The starting design is a nanobody set against a mostly helical face of a hemerythrin domain-containing protein from a Planctomycetaceae bacterium. All structures and binding effects here come from computation, and none has been observed experimentally.

Target sequence: MNSTQNYVLSLEQEHEQLEQEILEWRRWWNELSQLGEPHFGEMGRRLSHFRDRLSQHFQHEEFRGPLAGRNDPETAGVWREHAQLVGQLDQLVNRLHRCGPDVGCWGQARRDFEEFLDRLHLHEANEARLIDEE

Starting nanobody: QVQLVESGGGLVQAGGSLRLSCAASGFTNPIYYSAWYRQAPGKEREWVAAIGWFEGLTKYADSVKGRFTISRDNAKNTVYLQMNSLKPEDTAVYYCYVISEDDYWGQGTQVTVSA

Numbering runs sequentially along each chain, without an antibody scheme. In CDR1, Tyr32 reaches the target's Gln59 and Ala83, while Tyr33 rests on its Phe63 and Trp79. CDR2 covers the target's Gln56, Gln59, His60 and Phe63, and framework Trp47 meets a target loop at Gly69 and Asn71. In CDR3, Ile99 lies against the target's Trp79 and Asp103 pairs with its Arg80. Each round makes a substitution in the template, the best design so far.

Round 1 changes Tyr33 to Arg in CDR1. It would seem from the prediction that this leaves affinity for the target much higher. Arginine keeps tyrosine's packing against the target's Phe63 and Trp79 and adds a salt bridge to its Glu62. The likely advantage is a side chain that can lie along aromatic rings while delivering a positive charge to the acid beside them. Arg33 enters the template.

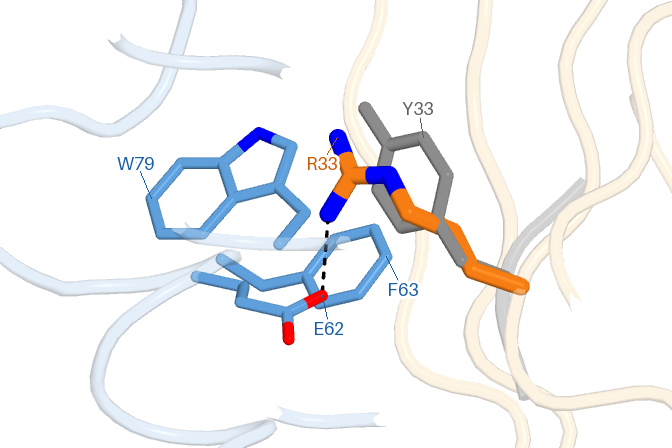
Tyr33 to Arg, with the old side chain in gray, the new one in orange and the target's Glu62, Phe63 and Trp79 in blue. Only one of the repeated predictions is pictured each time, with dashes for its possible hydrogen bonds; a bond that most other predictions lack is treated as absent in the text.

Round 2 takes Thr58 to Ile in CDR2. When this is introduced into the template, predicted binding declines. Either residue only grazes the target's Phe63, so the extra hydrophobicity finds little to cover. Nearby, the binder's Phe54 loses contact with the target's Asp52 while other contacts form, leaving no clear explanation. Thr58 stays.

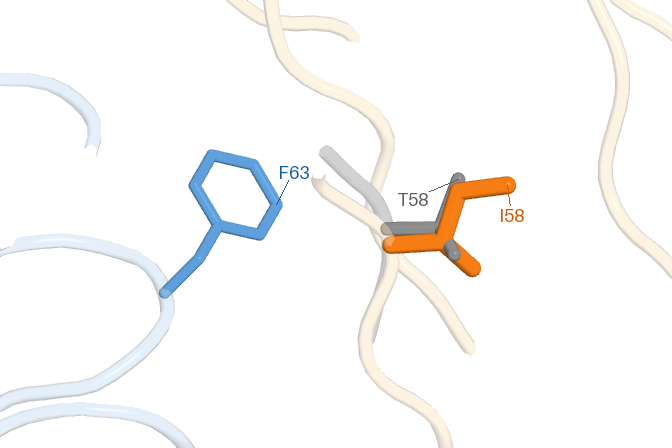
Thr58 to Ile, near the target's Phe63.

Round 3 tries Thr58 to Arg. For this variant, the computed strength of binding shrinks. Arginine also just brushes the target's Phe63 and finds no charged partner. Since both a hydrophobic and a charged replacement fall short, threonine may matter to the shape of CDR2 more than to direct contact. The template is unchanged.

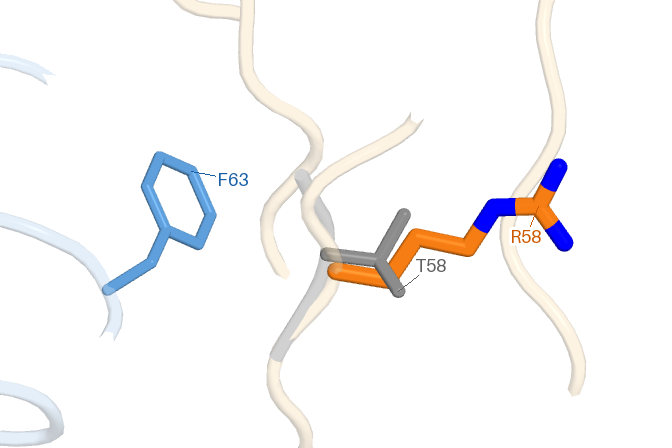
Thr58 to Arg, near the target's Phe63.

Round 4 changes Ser100 to Glu in CDR3. This appears to leave predicted affinity much lower. Both side chains hardly reach the target's Ala83, and the modest rearrangements elsewhere do not account for so large a drop. One possibility is that another negative charge, next to the binder's Glu101, Asp102 and Asp103, unsettles the loop. Ser100 is kept.

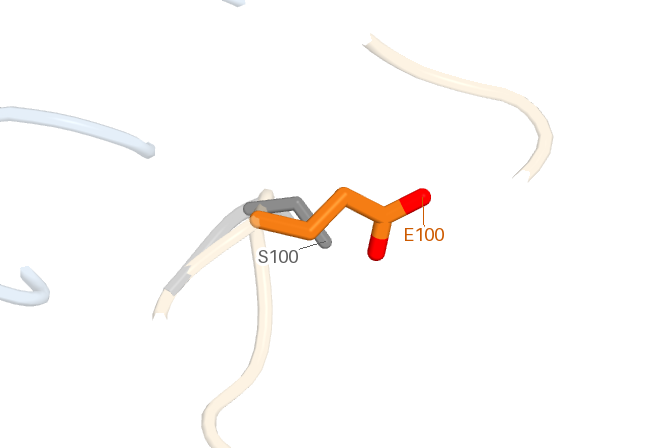
Ser100 to Glu, with no target residue close enough to be drawn.

Round 5 takes Gly52 to Asn in CDR2. With this in the template, modelled binding declines sharply. Glycine sits at the fringe of contact with the target's Gln59 and Phe63. The variant cannot be placed on the target reliably, so its contacts are unknown. A side chain here may crowd the interface or restrict a backbone shape that glycine allows. Gly52 stays.

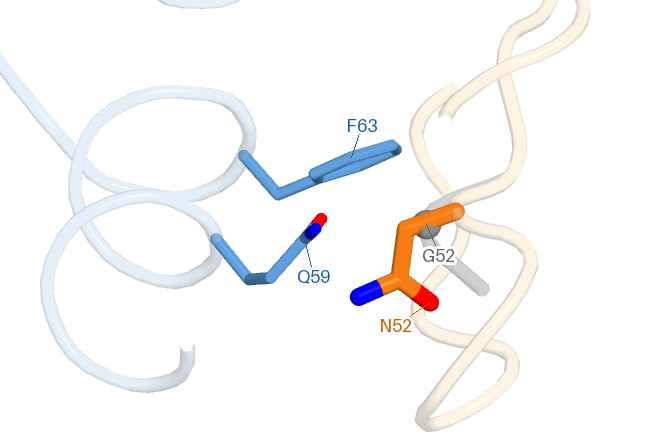
Gly52 to Asn, beside the target's Gln59 and Phe63.

Round 6 shortens Ile99 to Val in CDR3. For the valine variant, the expected strength of binding shrinks. Isoleucine rests against the target's Trp79, whereas valine loses that contact and only skims Ala83. Both are branched and hydrophobic, so the missing carbon probably supplies the reach needed to meet the ring. The template keeps Ile99.

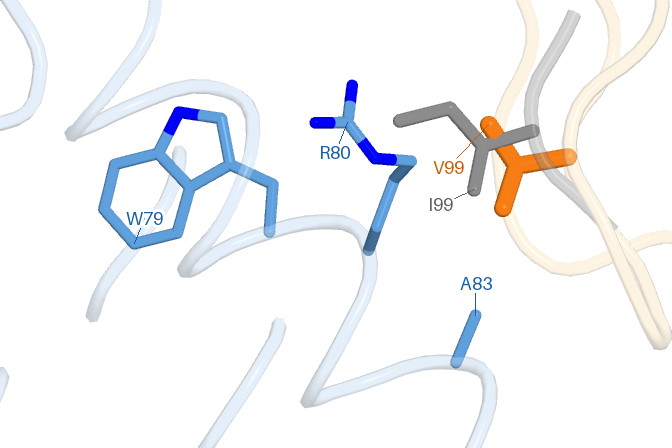
Ile99 to Val, with the target's Trp79, Arg80 and Ala83.

Round 7 swaps Ile51 to Leu in CDR2. It would seem that this leaves computed affinity lower. Neither isomer does more than graze the target's Phe63, but the binder's Phe54 loses its packing on the target's Asp52 and Ser55. Moving the side-chain branch may alter how the loop is supported, so that the effect is indirect. Ile51 is retained.

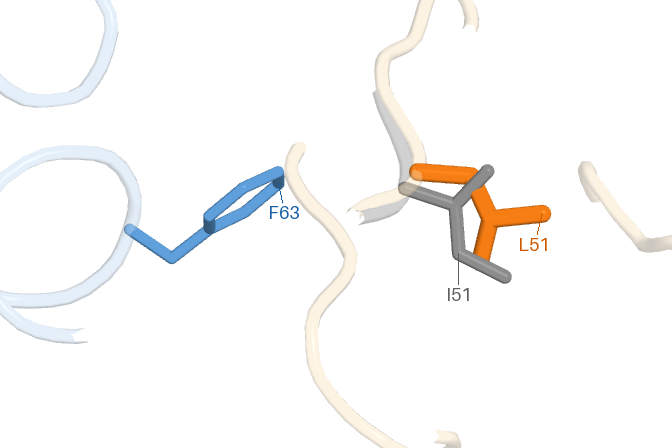
Ile51 to Leu, near the target's Phe63.

Round 8 changes Asp103 to Leu in CDR3. When leucine is introduced, predicted binding declines steeply. Aspartate both packs against the target's Arg80 and forms a salt bridge with it. Leucine preserves the packing but cannot pair with the charge, which suggests that the ionic interaction is what makes this position valuable. Asp103 stays.

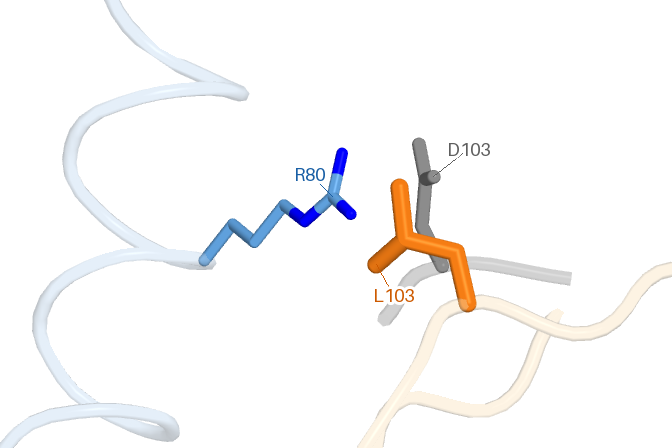
Asp103 to Leu, against the target's Arg80.

Round 9 tries Gly52 to Ser. For this variant, the modelled strength of binding shrinks greatly. Serine actually touches more than glycine, packing on the target's Gln59 and Phe63 and hydrogen bonding to Gln59, so the local contacts do not explain the loss. Taken with asparagine, the result suggests that even a small side chain costs more in space or backbone freedom than it returns. Gly52 remains.

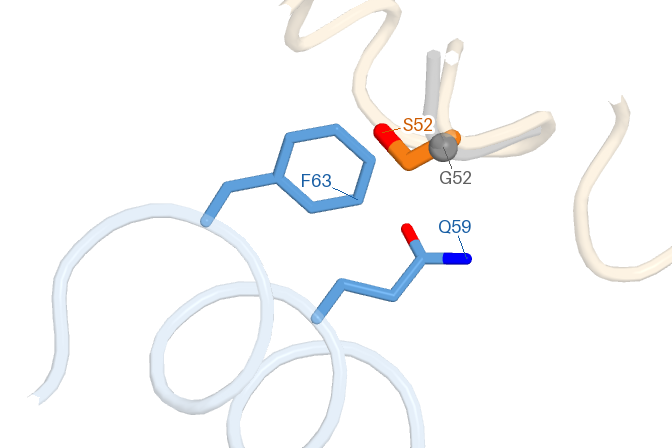
Gly52 to Ser, beside the target's Gln59 and Phe63.

Round 10 takes the binder's Lys59 to His in CDR2. This seems to leave predicted affinity about where it was. Histidine covers the same target residues as lysine: Phe63, Ala68 and Gly69. None is charged, so the position probably contributes through packing that either side chain can provide. With no clear gain, the template keeps Lys59.

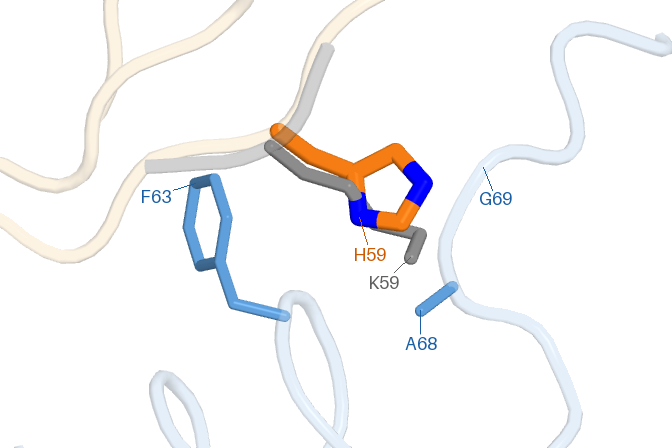
The binder's Lys59 to His, with the target's Phe63, Ala68 and Gly69.

Round 11 enlarges Leu57 to Trp in CDR2. Once tryptophan is in the template, computed binding declines sharply. Leucine nestles against the target's His60, Phe63 and Arg64, while the variant yields no dependable binding arrangement. The broad, rigid indole ring is plausibly too large for the space that leucine fills. Leu57 stays.

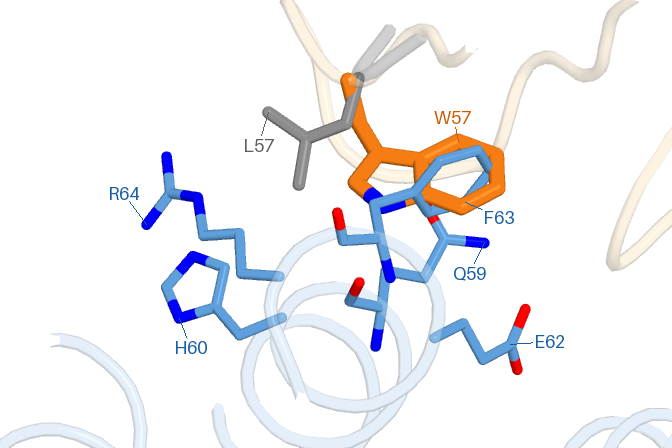
Leu57 to Trp, with the variant laid onto the earlier design's pose beside the target's Gln59, His60, Glu62, Phe63 and Arg64.

Round 12 enlarges Tyr32 to Trp in CDR1. For this variant, the predicted strength of binding grows. In the template, tyrosine packs on the target's Gln59, Glu62, His82 and Ala83, with a hydrogen bond to Glu62 and a backbone hydrogen bond to Gln59. Tryptophan keeps all of these and extends to the target's Ser55, Phe58 and Val86. This site apparently has room for a larger ring, which covers more hydrophobic surface and can still donate a hydrogen bond. Trp32 joins Arg33 in the template.

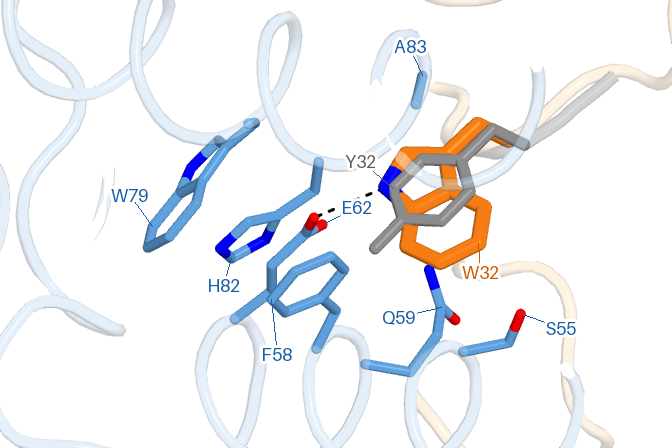
Tyr32 to Trp, among the target's Ser55, Phe58, Gln59, Glu62, Trp79, His82 and Ala83.

Round 13 changes Glu101 to Gln in CDR3. It would seem that this leaves modelled affinity roughly where it was. The backbone hydrogen bond to the target's Gln84 survives, and glutamine adds packing on Gln84 and a hydrogen bond to the backbone of Ala83. Meanwhile, the binder's Asp103 loses its packing on the target's Arg80. The changes may offset each other, and the charge at position 101 looks dispensable. Glu101 is kept.

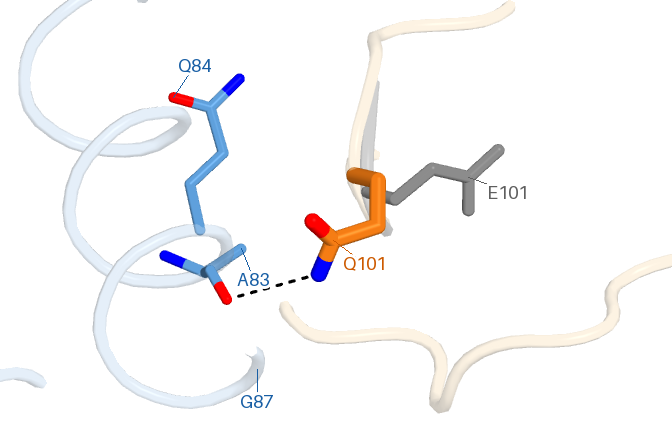
Glu101 to Gln, with the target's Ala83, Gln84 and Gly87.

Round 14 takes Arg33 to Leu. When this is introduced into the template, expected binding declines greatly. Leucine still meets the target's Phe63 but gives up both the salt bridge to Glu62 and the packing on Trp79. Together with the original tyrosine, which reaches both rings without a charge, this suggests that the site rewards length and positive charge in combination. Arg33 stays.

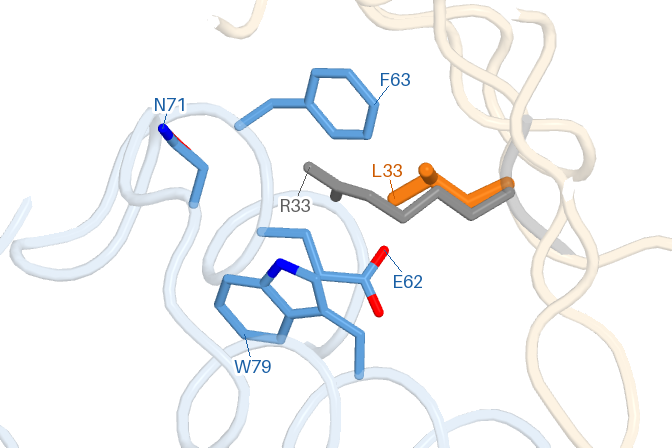
Arg33 to Leu, with the target's Glu62, Phe63, Asn71 and Trp79.

Round 15 changes Glu55 to Leu in CDR2. For the leucine variant, the computed strength of binding grows. Glutamate's hydrogen bonds to the target's Gln56 and His60 come and go across earlier variants, and in the template it has no stable contact. Leucine packs on the target's Gln56 and Gln59, and its backbone hydrogen bonds to Gln59. Lying along the carbon portions of these glutamines probably serves better than an intermittent polar contact. Leu55 is carried forward.

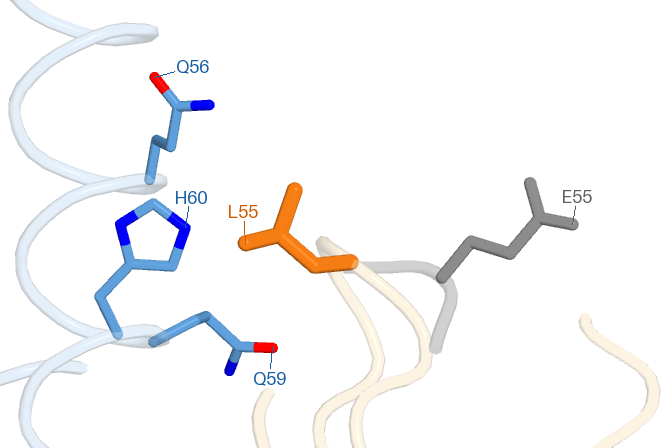
Glu55 to Leu, with the old binder laid onto the new pose beside the target's Gln56, Gln59 and His60.

The best design overall combines Tyr32 to Trp, Tyr33 to Arg and Glu55 to Leu. It is predicted to bind far better than the starting nanobody, and its interface is modelled with confidence.

Final nanobody: QVQLVESGGGLVQAGGSLRLSCAASGFTNPIWRSAWYRQAPGKEREWVAAIGWFLGLTKYADSVKGRFTISRDNAKNTVYLQMNSLKPEDTAVYYCYVISEDDYWGQGTQVTVSA

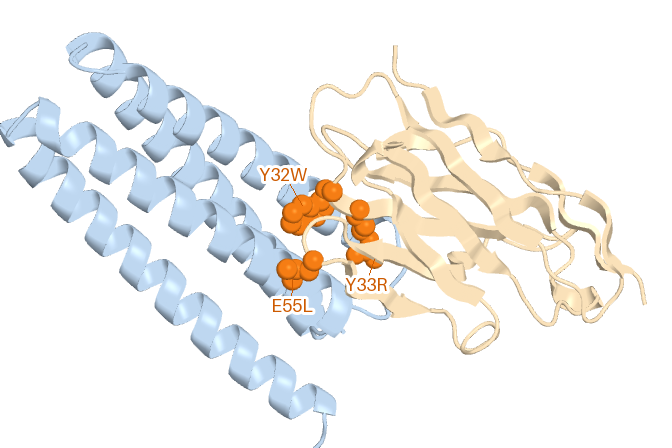
The whole final complex, with the target in pale blue, the binder in pale orange and the side chains that differ from the start as orange spheres.

For this target, the predictions favor close packing around its Gln59, Phe63 and Trp79, supported by charge pairs. Binder position 33 does best with a long, positive side chain that reaches the target's Glu62, and position 103 with an acid facing its Arg80. Position 32 favors a large aromatic ring that spans from the target's Phe58 to Val86. Aliphatic side chains suit the binder's Leu55 against the glutamines, Leu57 against Phe63 and Ile99 against Trp79. Binder position 59 accepts lysine or histidine, and 101 accepts glutamate or glutamine.

The predictions argue against removing either salt bridge, adding a side chain at the binder's Gly52, putting a bulky ring at 57, shortening 99 or placing an acid at 100. They also favor leaving the binder's Ile51 and Thr58 alone, even though these make little direct contact with the target.